# Designing a minibinder against an anti-sigma factor antagonist

Target, an anti-sigma factor antagonist from Pseudonocardiaceae: MDFRGCTPYEEHPMSTDVFHDEELVSVDVSREADVVVVRVTGELDMSTLEPVERAVWQELAADPRGLVVDMRDVTFCGSTGLRLLVQARQRATSTRAGFRVVTAMNPTVSRVLEISGLDTVFEQCESVSDAVRELTAAA

Starting binder, 75 residues: SFLEMVENIAERYEEGESPDELANAILGVIEYFRIEGEDADLTADEFIDNVREALEDIDEDDRDYIMDRVEEHFQ

Modelled complex:
């Protein structure tokens, strides 16, 4: 069997791989019952905030019934993460959308909320299903 | 009130919370009152003065670090 029977033009996928950096944050948007869920995974800091804010603002512009910010897989949340939550809540309130945060006892998020006392401001949920249920039952 | 929330944060120092954790929390509360507060008319100097007052009993080096972060936020 001749190894040299492969096609002469076999570019490995490496033609698309010039340089790799880890993504520090990813954002996933989904919808259930006219409630928008913005799921954030990774590190929330000044270098990663912009794509998360953009997703939240774009979804709120469509006047949803509610907004859920899902923080269960956030691995770093300092003052920038608190800023996101504060701004998202204010913006949702101004458009009369309901607002919930899913922390699911993630200590990275729940600890900074507790230290700041903002845990009394945000309605925290254990799951997206719980958050959506609460937002759709109240209305 | 803003001062009351920052005083509660400052008490966490006695529980062993780091100056970084305290600064992050304080900056979050500043953002809350600046955007959501019915007391949103506090000036930058008033925010800074309230934080300094709330931190008066913690170690000077740790207070200076936190105050540097707060003052930088307003620059």
């Amino acid at each position: 069997m001749d190894f040299r029977g492969c096609t002469p033009y076999e570019e490995h996928p490496m033609s698309t791989d010039v340089f790799h950096d880890e993504e520090l944050v990813s954002v996933d948007v989904s919808r259930e019952a006219d409630v928008v869920v913005v799921r954030v995974t990774g590190e929330l800091d000044m270098s990663t905030l912009e794509p998360v804010e953009r997703a939240v603002w774009q979804e709120l512009a469509a006047d949803p019934r509610g907004l859920v910010v899902d923080m269960r897989d956030v691995t770093f949340c300092g003052s920038t993460g608190l800023r996101l939550l504060v701004q998202a809540r204010q913006r949702a309130t101004s458009t009369r959308a309901g607002f919930r945060v899913v922390t699911a006892m993630n200590p990275t998020v729940s600890r900074v909320l507790e230290i700041s006392g903002l845990d009394t401001v945000f309605e925290q949920c254990e799951s997206v299903s719980d958050a959506v249920r609460e937002l759709t039952a109240a209305a | 009130s803003f001062l009351e929330m920052v005083e509660n944060i400052a008490e966490r120092y006695e529980e062993g919370e780091s100056p970084d954790e305290l600064a992050n929390a304080i900056l979050g509360v500043i953002e809350y009152f600046r955007i959501e507060g019915e007391d949103a008319d506090l000036t930058a100097d008033e925010f800074i003065d309230n934080v300094r007052e709330a931190l008066e009993d913690i170690d000077e080096d740790d207070r200076d670090y936190i105050m540097d972060r707060v003052e930088e936020h307003f620059q």

The site on the target comprised two largely helical stretches. One ran from G78 to Q90 and included S79, L82, R83, V86, Q87 and R89. The other ran from R111 to V121 and included V112, E114, I115, S116, G117 and L118. The binder faced them with its first two helices and the connecting loop.

All structures and outcomes here were computed by a prediction model, and none was measured in an assay. Each candidate carried one or more binder substitutions and was compared with the running best, initially the starting binder.

## 1. L27I

L27, in the binder's second helix, rested against the target's S79. For the L27I variant, the predicted binding affinity declined sharply, and the substitution was dropped.

The complex could not be modelled reliably, so the new contacts were unknown. Isoleucine branches closer to the backbone than leucine does, which may have suited this helical position poorly.

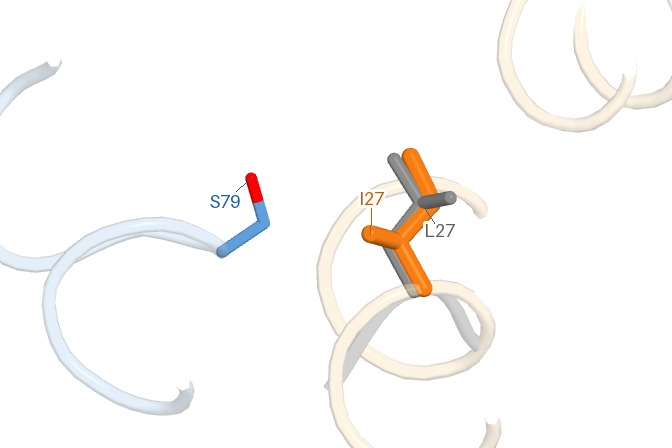
L27I laid onto the earlier design's pose near S79, with the old side chain gray, the new one orange and target residues blue. Dashes in these pictures mark polar contacts in a single prediction; the text goes by what most predictions agree on, which may be fewer bonds.

## 2. E36D

E36, in the second helix, formed a salt bridge with the target's R89, lay against Q90 and hydrogen-bonded to its backbone. For predicted binding, E36D was strongly detrimental and was discarded.

No trustworthy arrangement of the two proteins emerged. Aspartate keeps the charge but is one carbon shorter, so it may have failed to reach those partners.

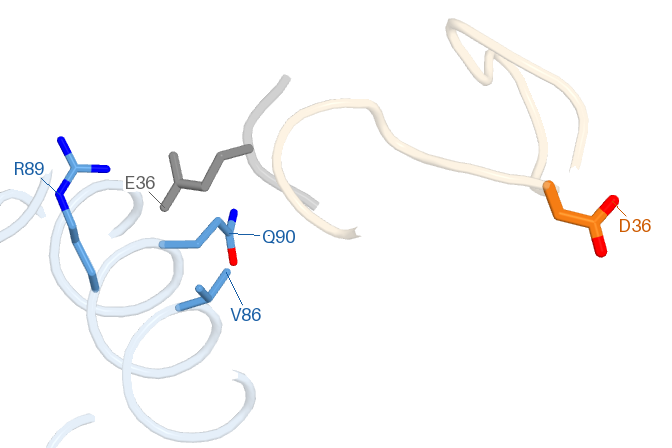
E36D laid onto the earlier design's pose, with the target's V86, R89 and Q90.

## 3. N8R and N24D

N8, in the first helix, had no consistent partner on the target, while N24, in the second, touched the target's G78 and S79. In this variant, the modelled bond with the target was stronger than in the running best, and both substitutions were carried forward.

R8 stayed clear of the target, D24 kept the same neighbours, and the binder's I35 lost contact with the target's Q87. An aspartate can interact favorably with exposed backbone NH groups at the start of a helix, as around the target's S79. That is a plausible explanation, but neither substitution was tested alone.

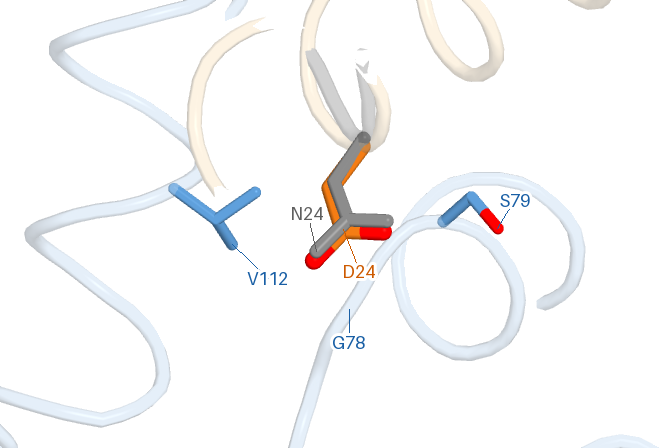
N24D beside the target's G78, S79 and V112.

## 4. M5V and G28M

M5, in the first helix, leaned on the target's G117, and G28, in the second, only grazed L82, V86 and L118. The variant's predicted interaction roughly kept the strength of the running best, so neither substitution was retained.

M28 reached into a hydrophobic pocket of the target formed by L82, V86, V112, L113, L118 and F122. Meanwhile, V5 merely brushed the target's S116, and D24 shifted from G78 and S79 toward V112. Gains in the pocket may have been offset by these losses.

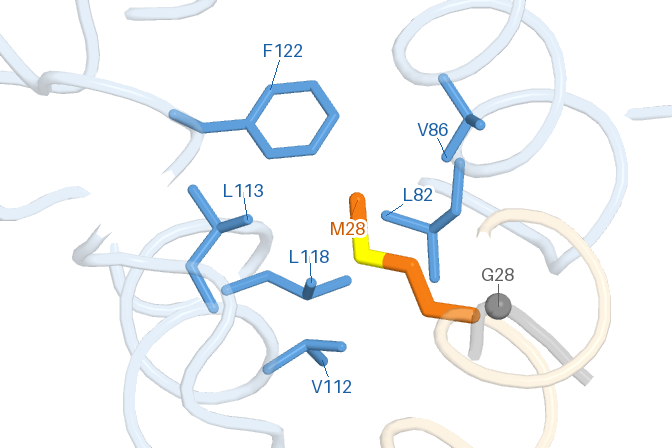
G28M among the target's L82, V86, V112, L113, L118 and F122.

## 5. Y32I

Y32, in the second helix, covered the target's V86, L118 and V121. With Y32I, the direction of predicted binding was steeply downward, and tyrosine stayed.

The model could not place this binder with any certainty. Isoleucine is hydrophobic too, but probably could not span the patch as a broad aromatic ring did.

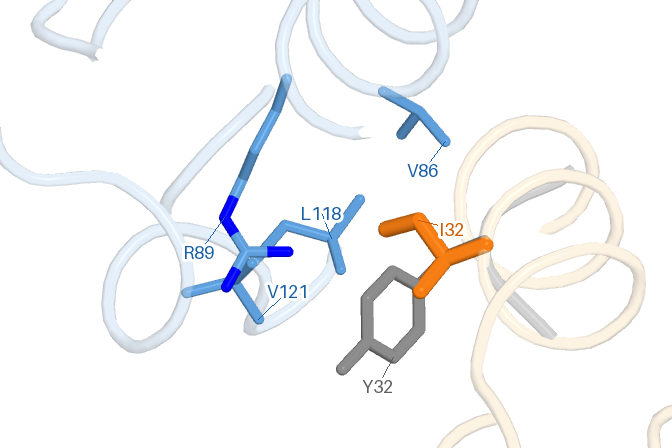
Y32I laid onto the earlier design's pose, with the target's V86, R89, L118 and V121.

## 6. R12F and V29A

R12, in the first helix, formed a salt bridge with the target's E114 and lay against I115. V29, in the second, touched the target's S116. For this variant, the computed affinity held about steady, and the running best was unchanged.

F12 traded the salt bridge for packing against R111 and I115, while A29 hardly reached S116. The binder's M5 and E21 also lost contacts, including a salt bridge from E21 to the target's R111. The ring's packing may have compensated.

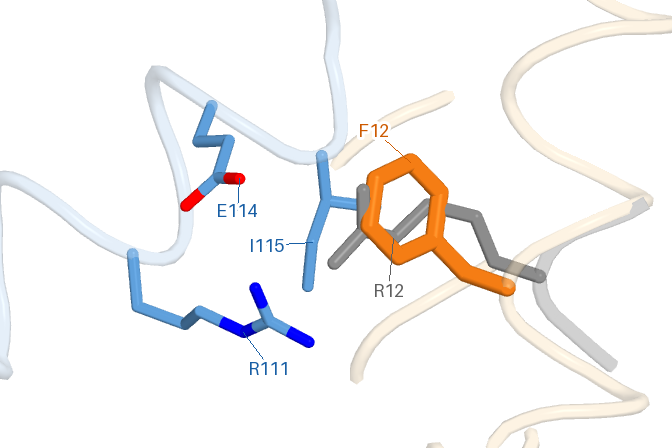
R12F beside the target's R111, E114 and I115.

## 7. M5R

M5 sat against the target's G117, in a loop at the edge of the site. For modelled binding to the target, M5R was beneficial, and it joined the running best.

R5 made only glancing contact with the target's S116, G117, L118 and T120, which did not clearly explain the gain. Arginine may suit an exposed edge because it tolerates water and can donate hydrogen bonds to backbone carbonyls.

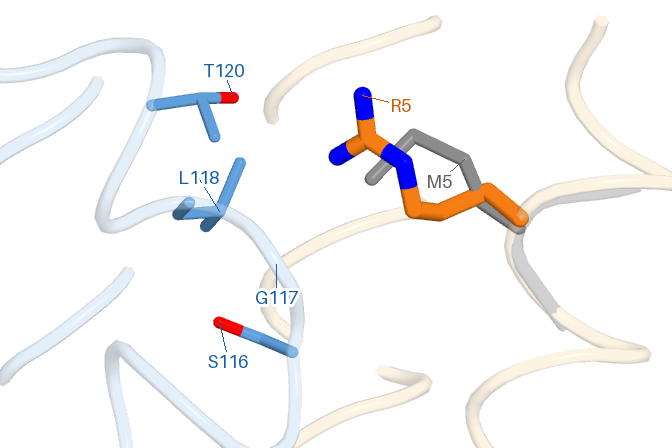
M5R near the target's S116, G117, L118 and T120.

## 8. E17A and I35V

E17, in the binder's loop, formed a salt bridge with the target's R111 and touched I115. I35, in the second helix, met the target's Q90. In this variant, the predicted bond was stronger than in the running best, and both substitutions were kept.

A17 only skimmed R111 and I115. V35 contacted both V86 and Q90, while the binder's E36 stopped leaning on Q90. Valine may have fitted more snugly, and the binder's E21 could also pair with R111, perhaps making E17 redundant. Neither substitution could be credited separately.

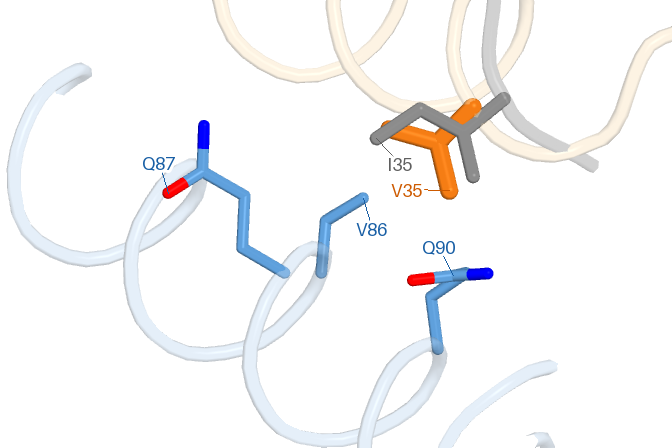
I35V beside the target's V86, Q87 and Q90.

## 9. Y32I

In the updated running best, Y32 still covered the target's V86, L118 and V121. The interaction made by this Y32I variant was predicted to lose strength, and the substitution was again rejected.

This time a complex could be modelled, and I32 touched V86 and L118 but not V121. That supported the inference that the position needed tyrosine's reach.

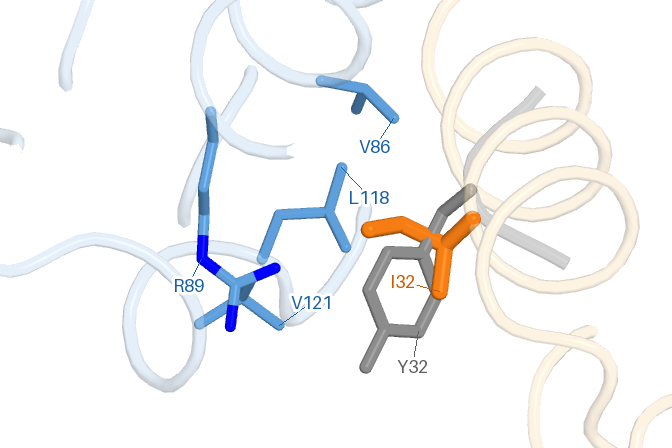
Y32I with the target's V86, R89, L118 and V121.

## 10. R12Y and A54I

R12 lay along the target's E114 and I115, bonding to both the side chain and backbone of E114, but it also sat near the like charge of R111. A54, in the third helix, made no lasting target contact. Predicted binding moved in neither direction, and the pair was set aside.

Y12 hydrogen-bonded to E114 and kept the packing, R5 gained a hydrogen bond to the target's G117 backbone, and I54 stayed off the interface. Relief of repulsion from R111 may have balanced the lost salt bridge.

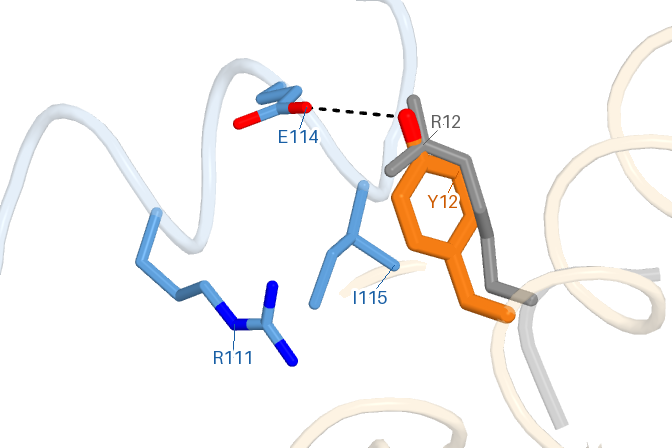
R12Y beside the target's R111, E114 and I115.

## 11. L27P

L27 still rested on the target's S79. For the L27P variant, the predicted affinity declined, so leucine remained.

P27 touched S79, but D24 lost its contact and backbone hydrogen bond with that residue, and E21 left the target's I115. New contacts elsewhere, including the binder's H73 with the target's R83, evidently did not compensate. Proline, like isoleucine, constrains the backbone, and it may have distorted the helix.

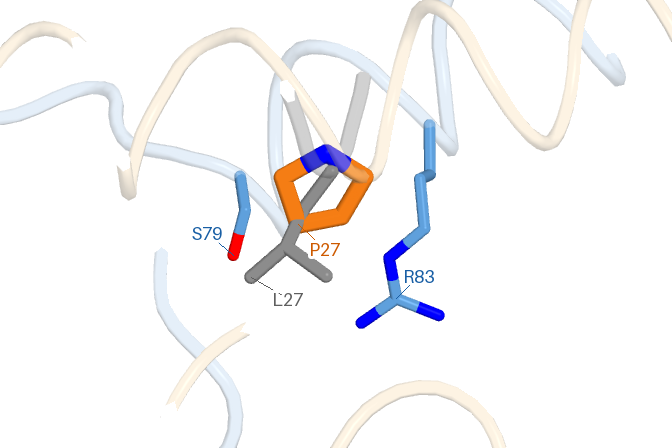
L27P near the target's S79 and R83.

## 12. R12Y and A25G

R12 engaged the target's E114 and I115 close to R111, and A25, in the second helix, nestled against I115 and S116. For predicted binding, the combination was about neutral and was not adopted.

Y12 again hydrogen-bonded to E114 and lay against I115. G25 had only faint contact with the target's L82 and S116, and E21 no longer rested on R111. The methyl group at position 25 seemed dispensable, at least alongside Y12.

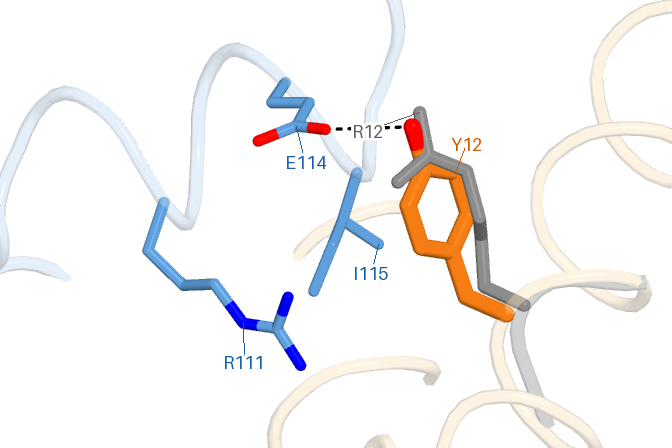
R12Y with the target's R111, E114 and I115.

## 13. D68S

D68, in the binder's fourth helix, had no regular contact with the target. In the D68S variant, the modelled bond was about as strong as in the running best, which stayed in place.

S68 was likewise away from the interface, which probably explains why removing the charge mattered little.

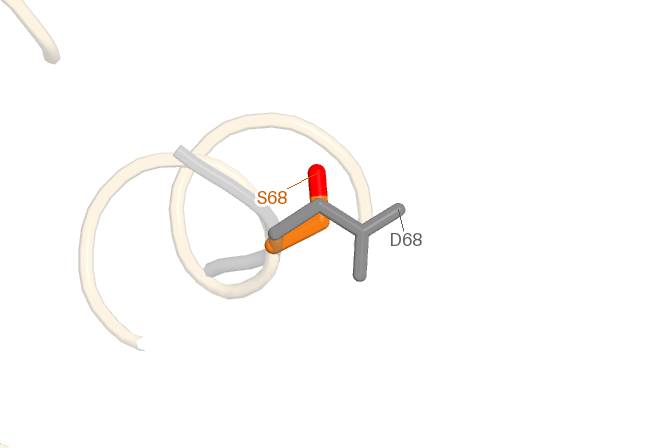
D68S, with no target residue close enough to be drawn.

## 14. E21D and A25R

E21, in the second helix, formed a salt bridge with the target's R111 and lay against R111 and I115. A25 sat against I115 and S116. The variant's computed interaction lost a great deal of strength against the running best, and both substitutions were discarded.

No dependable model of the complex resulted. Arginine may have been too bulky for alanine's space, aspartate too short to reach R111, or both.

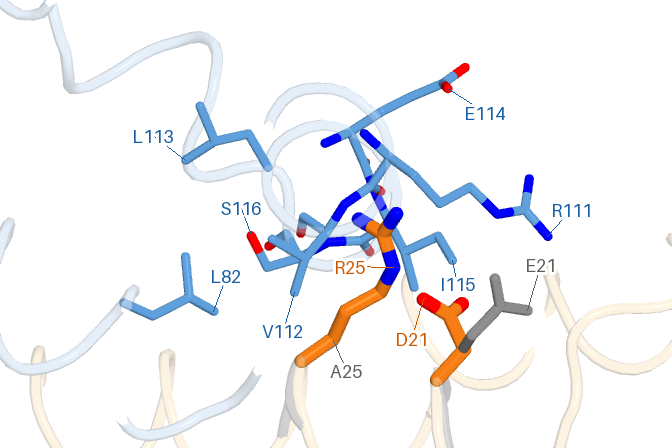
A25R and E21D laid onto the earlier design's pose, with the target's L82 and R111 through S116.

## 15. A17W and E21Q

A17, in the loop, lightly brushed the target's R111 and I115, while E21 contacted both and paired with the charge of R111. With these substitutions, predicted binding went sharply downward, and neither was kept.

W17 lay against R111 and I115, but Q21 lost the salt bridge and scarcely reached I115. R12 also lost its hydrogen bond to the target's E114 backbone. The missing charge, crowding by tryptophan, or both could have been responsible.

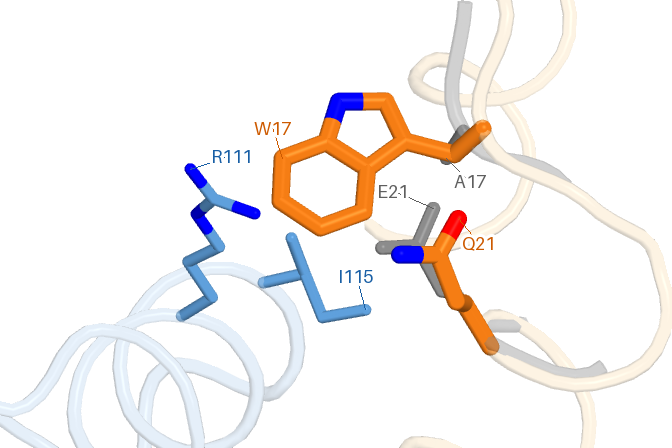
E21Q and A17W beside the target's R111 and I115.

## 16. D45E

D45, in the binder's third helix, had no persistent target partner. For the D45E variant, the predicted affinity held roughly steady, and aspartate was left in place.

E45 found no partner either, so the added length presumably had nothing to act on.

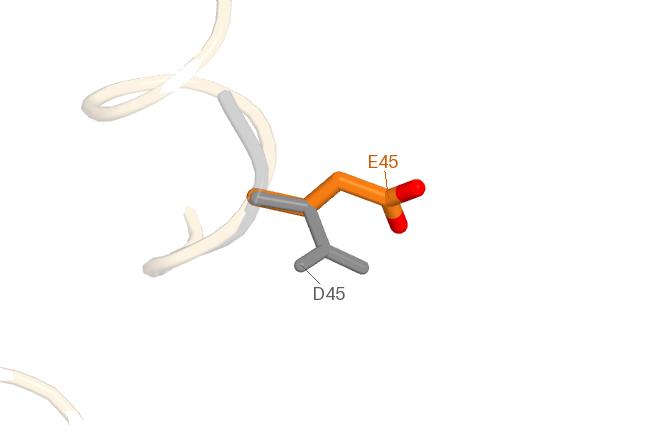
D45E, with no target residue near enough to be shown.

## 17. G28E

G28 faced the target's hydrophobic pocket, just grazing L82, V86 and L118. For modelled binding, G28E was severely detrimental and was rejected.

E28 pressed against L82 and L118, while D24 moved toward the target's V112, losing G78, S79 and its backbone hydrogen bond. Methionine had caused a similar shift in candidate 4 without a net predicted penalty, so the likelier problem was a charge buried among nonpolar side chains.

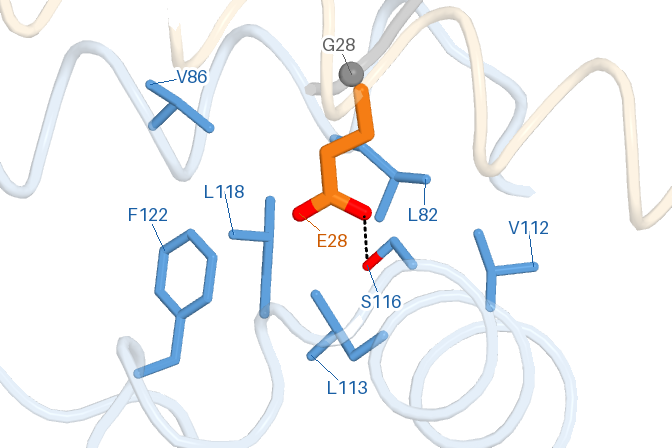
G28E among the target's L82, V86, V112, L113, S116, L118 and F122.

## 18. Y65F

Y65, in the binder's fourth helix, did not consistently touch the target. In the Y65F variant, the predicted bond was about as strong as in the running best, and the substitution was not taken up.

F65 also stayed clear, so the lost hydroxyl group probably had no role at the interface.

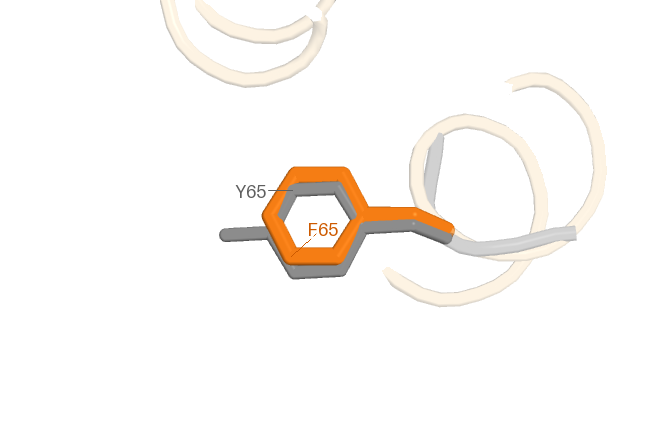
Y65F, with no target residue close enough to appear.

## The best design

Candidate 8 was the best overall, carrying M5R, N8R, E17A, N24D and I35V. Its predicted binding was far better than the starting binder's, and its interface was modelled with confidence.

Its sequence: SFLERVERIAERYEEGASPDELADAILGVIEYFRVEGEDADLTADEFIDNVREALEDIDEDDRDYIMDRVEEHFQ

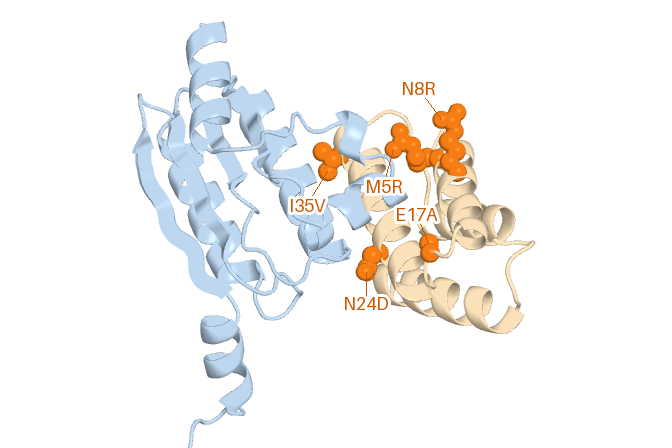
The whole final complex, with the target pale blue, the binder pale orange and the side chains that differ from the start as orange spheres.

## What this target wants from a binder

The predictions favored an interface carried mainly by the binder's second helix. They preferred tyrosine at position 32, spanning the target's V86, L118 and V121, leucine at 27 against S79, and glutamate over aspartate at 36, opposite R89. E31 contacted the target's R83, V86 and Q87, but was never varied.

The best design also had E21 paired with the target's R111, D24 hydrogen-bonded to the S79 backbone, a small residue at 25, and V35 against V86 and Q90. These positions were only changed in pairs, so their individual roles remained inferences. In the first helix, the predictions favored arginine at 5, which in the final model hydrogen-bonded to the target's S116 backbone. Position 12 accepted arginine or an aromatic ring over the target's I115.

The predictions argued against a negative charge at 28, isoleucine or proline at 27, and isoleucine at 32. They also disfavored replacing E21 while adding bulk at 17 or 25. The substitutions tried in the third and fourth helices, away from the target, brought no predicted gain.